The starting design is an 81-residue minibinder that lays two helices against a HepT-like domain-containing protein from Methylobacterium. No binder here has been made or assayed; all structures and binding effects are predictions.

Target: MISSSHPAFAKLGPKLERAQRELDNLDRFLAQYDVFPPETINVWGRMTATAAAIHNVYNGIEDVLLSLAKDIDGSVPTGETSHQDLLDQMRAALVGLRPALLDDALYAALTELKGFRHRVRHRYGFDLDPTKTDESLARMRTTFPAIVEAVRHLERTVNAPDDGFA

Starting binder: SDPENQRIIAQIKEQIIELMAKGKSIYDTLREAVEAMEEAAAAGDEEAYKEAKAKADELFDALIQTFSDLAPLFTQLDDHQ

The predicted pose of the binder on its target:
């Protein structure tokens, strides 16, 4: 998936693979949902598994962004607003370093997913709106592959000797 | 299809059921911790709230880990079915 030409990108493959496995595992869980007794799984299992998967995939994406912030940008946001600051940083082009990683659509999607993750952490997976949870899952299924492609594009751009960061 | 493969499938299913039961126990305990948080908040008891929240945070992380632990079992089950 990710070329190892620039050192910053060598460590991203395992992070992206771990996040992909979270989506794959949710798909397997949902496909086998009816195999197990309903009292064991039915009421809590689907919503909690979906919320956990979205939570884990978002954390995996954030780990990738943090790794890039550290290794390419040389600056990692800290403090109470660090999660949003990281998205803002990845939306910005850094002259002489890299183009923007996130376009407007990815930035908006990740901002929405960050909000969902925040609600999951503060409600511990209880009282989640099933419609909003399904919307967030659908958003993640589109967003994660787009993040993978954005990272691949960034690597190609950074490794291209005649490409501009203008 | 052979007797050995069917035994392996049964063992994997039993492990999944056991791990799901563990997850259900964590979920129920987490619900109790959240209720304790709500009671502490209503009473204005900051120390009880902090204690209950720390427990809820720990249980939530354990619940998420339980779903992560299920992943290889589902993969193994798919491989034998």
């Amino acid at each position: 998936m990710i070329s190892s030409s620039h050192p910053a990108f060598a460590k991203l493959g395992p992070k992206l693979e771990r996040a992909q496995r979270e989506l794959d595992n949710l798909d397997r869980f949902l496909a086998q949902y009816d195999v197990f007794p309903p009292e064991t799984i039915n009421v809590w299992g689907r919503m909690t598994a979906t919320a956990a998967a979205i939570h884990n995939v978002y954390n995996g994406i954030e780990d990738v962004l943090l790794s890039l912030a550290k290794d390419i940008d040389g600056s990692v946001p800290t403090g109470e607003t660090s999660h949003q600051d990281l998205l803002d940083q990845m939306r910005a082009a850094l002259v002489g370093l890299r183009p923007a990683l996130l376009d407007d659509a990815l930035y908006a999607a990740l901002t929405e997913l960050k909000g969902f993750r925040h609600r999951v952490r503060h409600r511990y997976g209880f009282d989640l709106d099933p419609t909003k949870t399904d919307e967030s899952l659908a958003r993640m299924r589109t967003t994660f592959p787009a993040i993978v492609e954005a990272v691949r594009h960034l690597e190609r751009t950074v490794n291209a000797p005649d490409d501009g960061f203008a | 299809s052979d007797p050995e493969n069917q035994r392996i499938i049964a063992q994997i299913k039993e492990q999944i059921i056991e791990l799901m039961a563990k997850g259900k126990s964590i979920y129920d305990t987490l619900r109790e911790a959240v209720e304790a948080m709500e009671e502490a908040a209503a009473a204005g008891d900051e120390e009880a709230y902090k204690e209950a929240k720390a427990k809820a945070d720990e249980l939530f992380d354990a619940l998420i880990q339980t779903f992560s632990d299920l992943a290889p079992l589902f993969t193994q089950l798919d491989d034998h079915q």

The binder's first helix runs past target Phe36, Trp44 and Phe126. Its second stretches from target Tyr124, across Thr48 and Ala52, to Arg28 and Phe29. All mutations are in the binder, and each mutant is compared with the baseline, the best design so far.

The first mutant is S68G/D78S, on the second helix. Ser68 grazes target Glu22 and Asn56, while Asp78 forms a salt bridge with target Arg28 and a hydrogen bond to Gln32. Next to the baseline, the mutant is predicted to bind about equally well, and it is not kept. Neither new residue holds a steady contact, suggesting that these polar interactions add little overall.

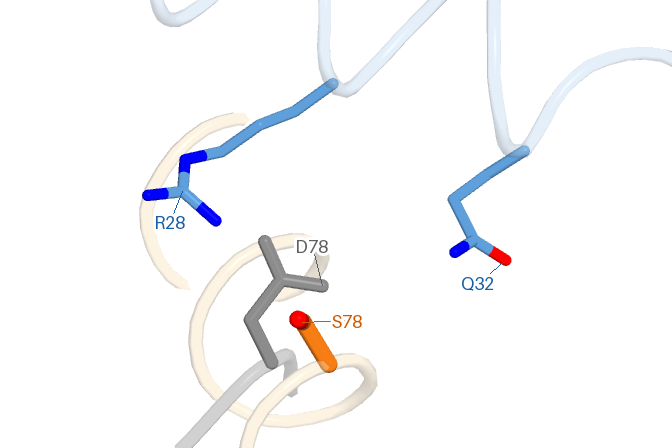
D78S beside target Arg28 and Gln32, with the old side chain gray, the new one orange and target residues blue. Here and below, any dashes link polar atoms that lie close in one sampled model; a bond that most other predictions lack is treated as absent in the text.

L70I alters a second-helix leucine that has no lasting contact with the target. Following L70I, predicted binding is greatly enhanced, and this becomes the baseline. Ile70 rests against target Phe29, probably because branching nearer the backbone brings its hydrophobic surface within reach of the ring.

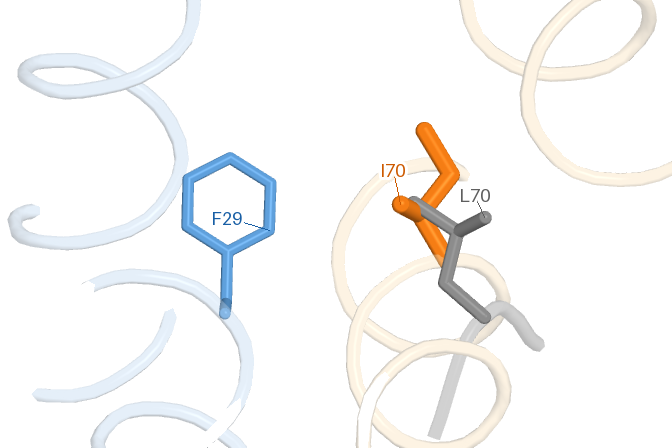
L70I with target Phe29.

In R31L/S68Y, the original Arg31 lies against target Phe126, and Ser68 in this baseline hydrogen-bonds to target Asn56. Applied to this binder, the pair is predicted to be highly detrimental. Leu31 still meets target Phe126, and Tyr68 packs and hydrogen-bonds with target Glu22 and Asn56. Binder Phe67, Pro72 and Phe74 lose contacts, so the tyrosine may displace its helix, though either mutation could be responsible.

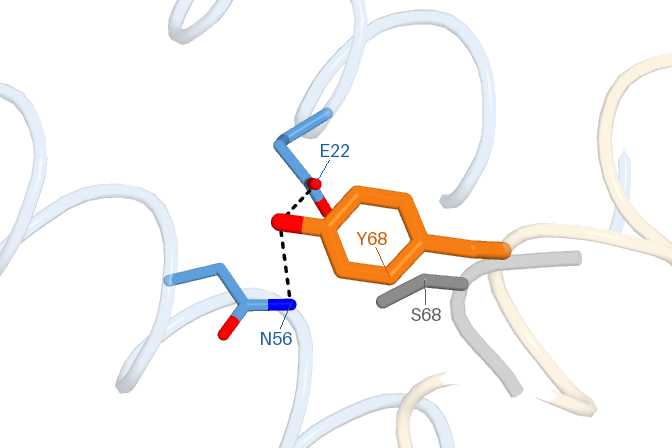
S68Y with target Glu22 and Asn56.

D78H replaces the aspartate paired with target Arg28. When introduced, it greatly improves computed binding and is carried forward. His78 lies against that arginine and hydrogen-bonds to it, while binder Gln81 gains a hydrogen bond to target Gln32. A flat, polar ring may suit the arginine better than a carboxylate, which is costly to strip of water.

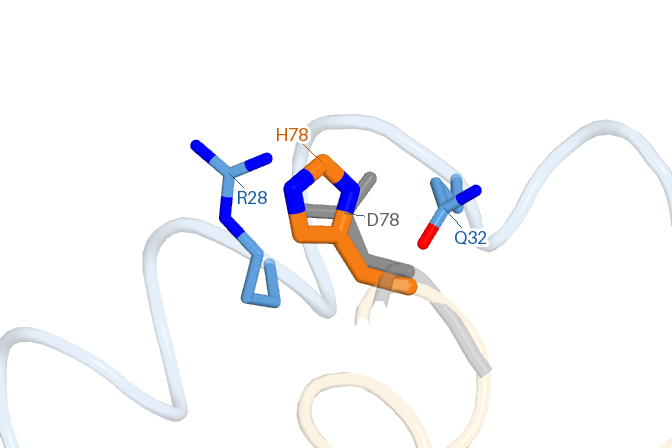
D78H with target Arg28 and Gln32.

K13F/L63T changes Lys13, which touches target Phe36, and Leu63, which covers target Trp44 and Thr48. In this mutant, predicted recognition is poorer than in the baseline. Phe13 retains the lysine's partner, but Thr63 only brushes target Thr48. Lost hydrophobic cover is a plausible cause, although the two effects are not separated.

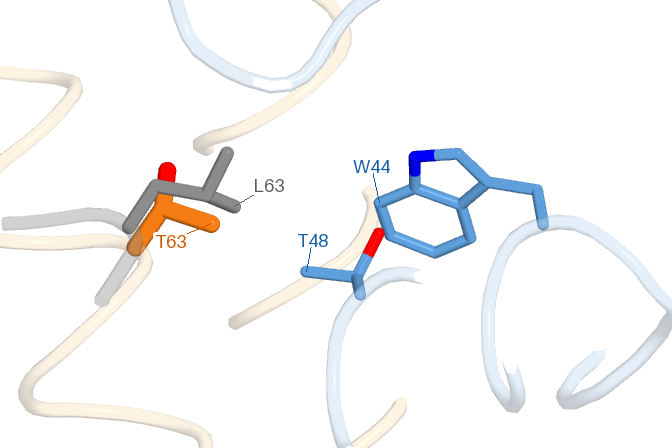
L63T with target Trp44 and Thr48.

G23S adds a side chain where the first helix just skims target Trp44. Next to the baseline, this mutant is expected to bind worse. Ser23 both touches the tryptophan and hydrogen-bonds to it, so the local contacts do not explain the decline. Partly burying a hydroxyl may cost more than the bond returns.

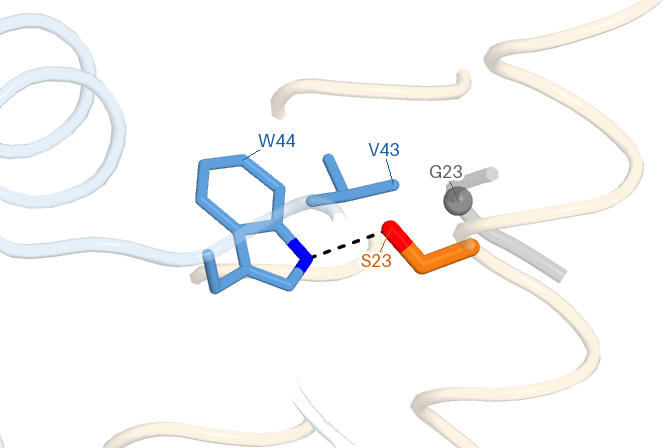
G23S with target Val43 and Trp44.

I16T/I64V trims Ile16, on target Phe36, and Ile64, on target Ala52. Following these mutations, modelled binding is sharply reduced. Both smaller residues keep their partners, but binder Phe60, Ser68 and Ile70 let go of target Arg121, Asn56 and Phe29, respectively. One or both isoleucines may help seat the helices.

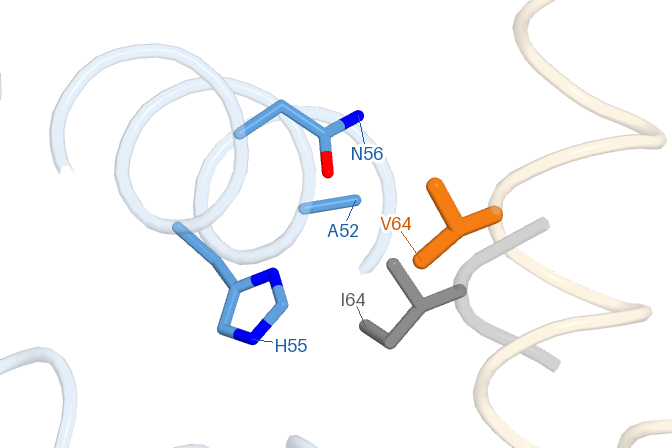
I64V with target Ala52, His55 and Asn56.

G23A/Y27F changes Gly23, at the edge of target Trp44, and Tyr27, which spans target Trp44 and Phe126. Applied together, they are predicted to be beneficial, and both enter the baseline. Ala23 still only skims the tryptophan, Phe27 also reaches target Gly125, and binder Lys24 gains a hydrogen bond to the backbone of target Thr40. Alanine may steady the helix and phenylalanine may fit the aromatic patch better, but neither can be credited alone.

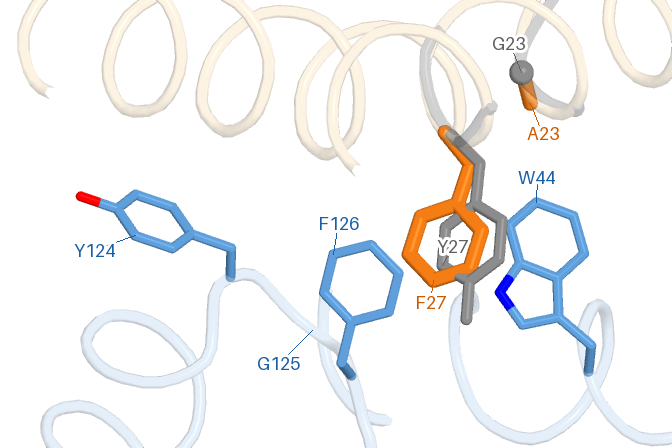
G23A/Y27F with target Trp44, Tyr124, Gly125 and Phe126.

A23M lengthens the alanine bordering target Trp44. When introduced, it severely impairs predicted binding. Met23 finds no stable partner, and neighbouring binder Lys24 loses its hold on target Glu39, Thr40 and Trp44. Taken with the serine result, this suggests that the position suits something both small and nonpolar.

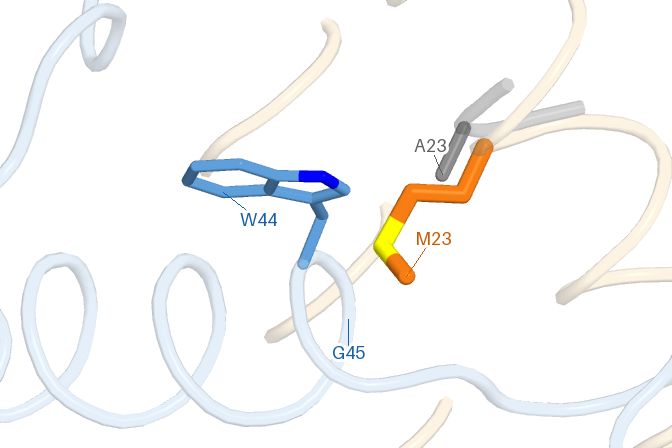
A23M with target Trp44 and Gly45.

F74I removes a second-helix ring nestled among target Arg28, Phe29, Gln32, Tyr33, Phe36 and Ile41. In this mutant, computed recognition is far poorer than in the baseline. Ile74 reaches only target Arg28 and Phe29, apparently lacking the length and flat face to fill this aromatic pocket.

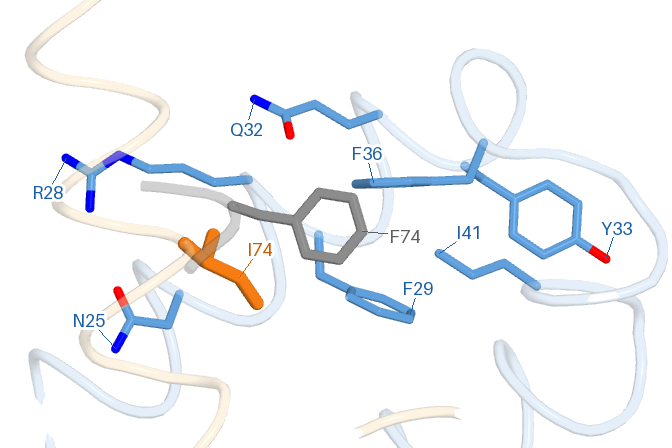
F74I with target Arg28, Phe29, Gln32, Tyr33, Phe36 and Ile41.

A71M extends an alanine that rests on target Asn25. Next to the baseline, the mutant is predicted to bind about as well, so alanine stays. Met71 additionally reaches target Leu26, Phe29, Ala49 and Ala53. The cost of ordering a flexible chain may cancel the extra packing.

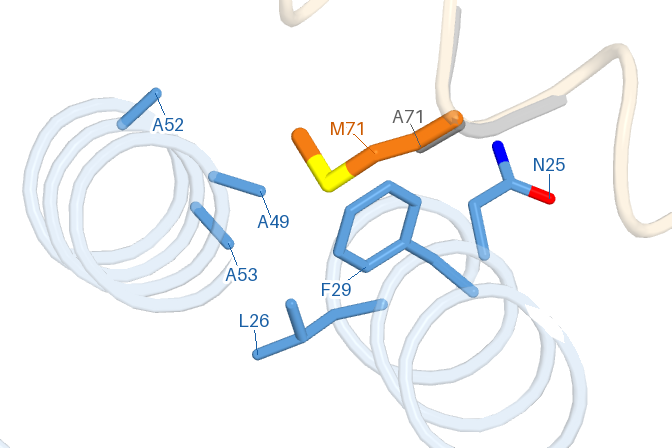
A71M with target Asn25, Leu26, Phe29, Ala49 and Ala53.

H78E puts an acid in place of the histidine lying against target Arg28. Following H78E, expected binding is greatly reduced. Glu78 forms a salt bridge with the arginine, yet binder Lys24 loses its bonds to the target backbone. As with aspartate, charge pairing seems a poor substitute for the ring.

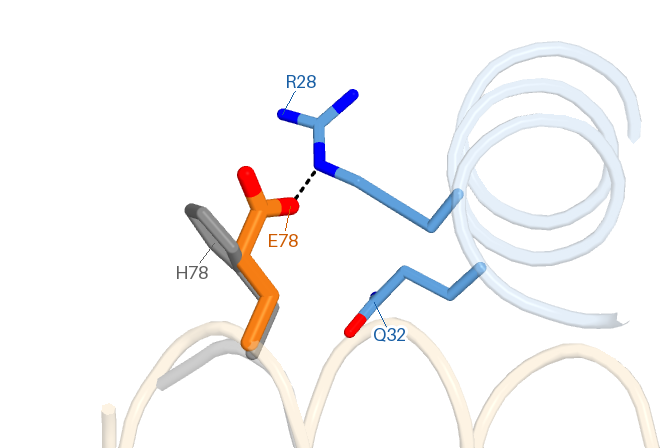
H78E with target Arg28 and Gln32.

F67Y adds a hydroxyl to the ring seated on target Trp44, Gly45, Thr48 and Ala49. Applied here, it is predicted to be strongly detrimental. Tyr67 keeps the same partners, while binder Lys24 and Phe27 lose contacts. This snug, largely nonpolar site probably accommodates the hydroxyl poorly.

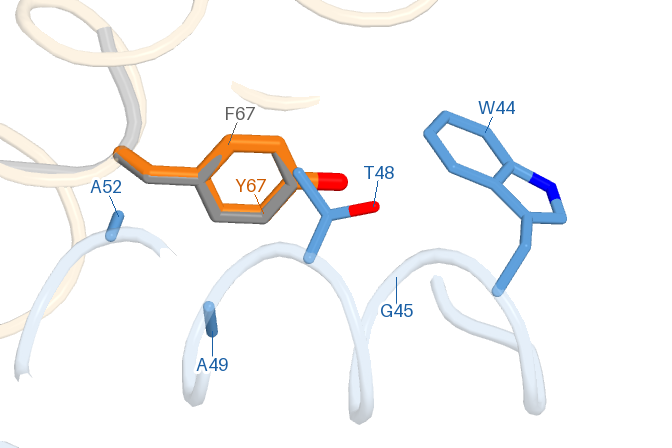
F67Y with target Trp44, Gly45, Thr48 and Ala49.

K24Y/F67L replaces that same phenylalanine along with Lys24, which leans on target Trp44 and bonds to the backbone of Glu39 and Thr40. When introduced, the pair severely impairs modelled binding. The binder shifts: Tyr24 bonds to target Glu39 and touches Ile41, while Leu67 retains only target Trp44. Losing either anchor could account for the movement.

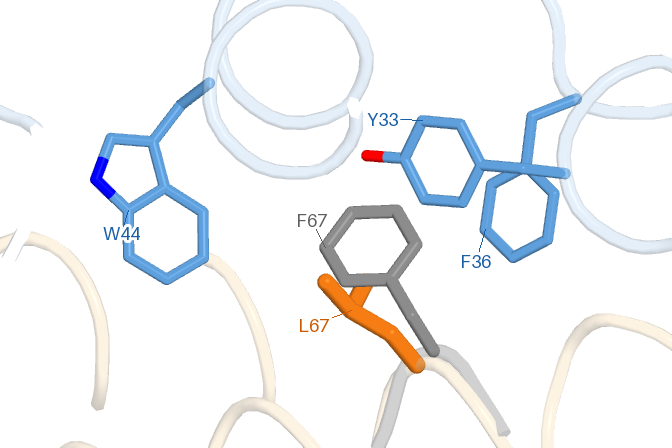
F67L with target Tyr33, Phe36 and Trp44, the old binder overlaid on the new pose.

I64K places a charge where isoleucine covers target Ala52. In this mutant, predicted recognition is far poorer than in the baseline. No reliable binding arrangement emerges, so new contacts cannot be assigned. Burying a charge near target Arg121 is a possible obstacle.

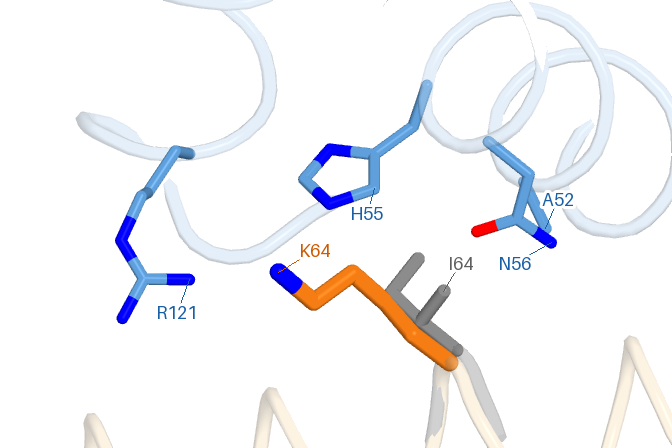
I64K overlaid on the earlier design's pose, with target Ala52, His55, Asn56 and Arg121.

L30M exchanges the first-helix leucine touching target Tyr124 and Phe126. Next to the baseline, it is expected to bind about equally well, and leucine stays. Met30 meets the same rings, suggesting that either similarly sized hydrophobic residue serves.

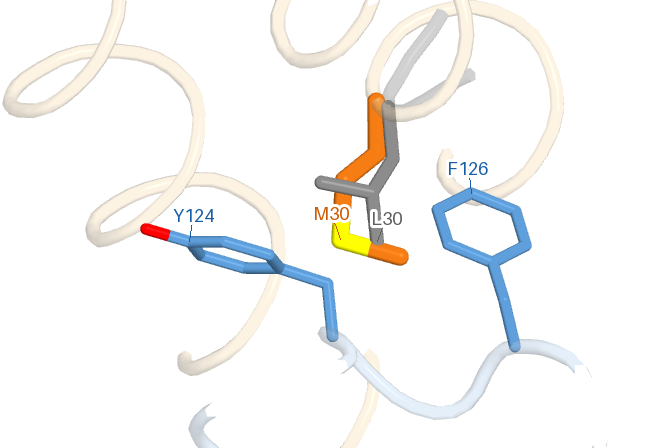
L30M with target Tyr124 and Phe126.

F67W enlarges the ring over target Trp44, Gly45, Thr48 and Ala49. Following F67W, computed binding is sharply reduced. Trp67 adds target Phe29 and Ala52, but binder Ile70 loses that phenylalanine, and binder Lys24 and Phe27 also give up contacts. The indole likely crowds the surrounding interface.

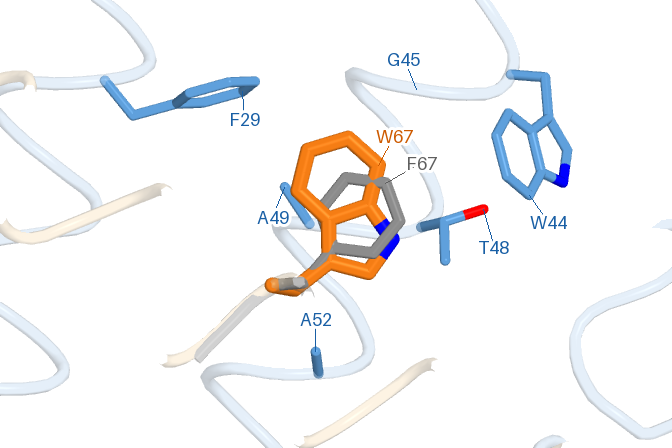
F67W with target Phe29, Trp44, Gly45, Thr48, Ala49 and Ala52.

K24N swaps out the lysine that reaches past target Trp44 to the backbone of Glu39 and Thr40. Applied to this binder, it is predicted to be detrimental. Asn24 makes only glancing contact with target Thr40 and Trp44, and seems too short to bond to the loop.

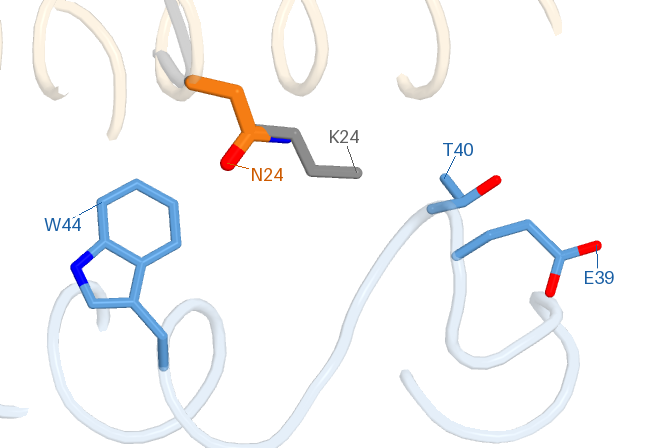
K24N with target Glu39, Thr40 and Trp44.

The best design overall carries G23A/Y27F/L70I/D78H. It is predicted to bind far better than the start, with a confidently modelled interface.

Final binder: SDPENQRIIAQIKEQIIELMAKAKSIFDTLREAVEAMEEAAAAGDEEAYKEAKAKADELFDALIQTFSDIAPLFTQLHDHQ

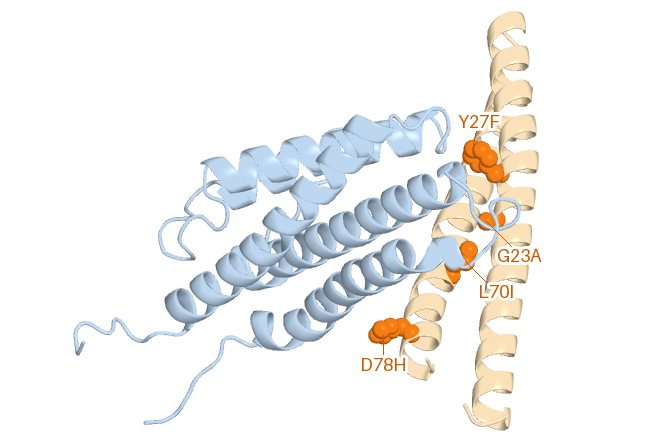
The final complex, with the target pale blue, the binder pale orange and side chains that differ from the start as orange spheres.

Against this target, the predictions favor closely fitted hydrophobic side chains. On the binder's second helix, that means Phe67 over target Gly45 and Ala49, Phe74 in the aromatic pocket, and Ile70 against target Phe29. Position 64 does best as isoleucine, and Leu63 probably helps. At 78, histidine is preferred to either acid opposite target Arg28.

On the binder's first helix, they favor a long lysine at 24 to reach the target loop's backbone, and small Ala23 together with Phe27 near target Trp44. Binder positions 30 and 71 tolerate methionine without gain. The changes to avoid are a polar or long residue at 23, a charge at 64, a larger or hydroxylated ring at 67, and loss of the ring at 74.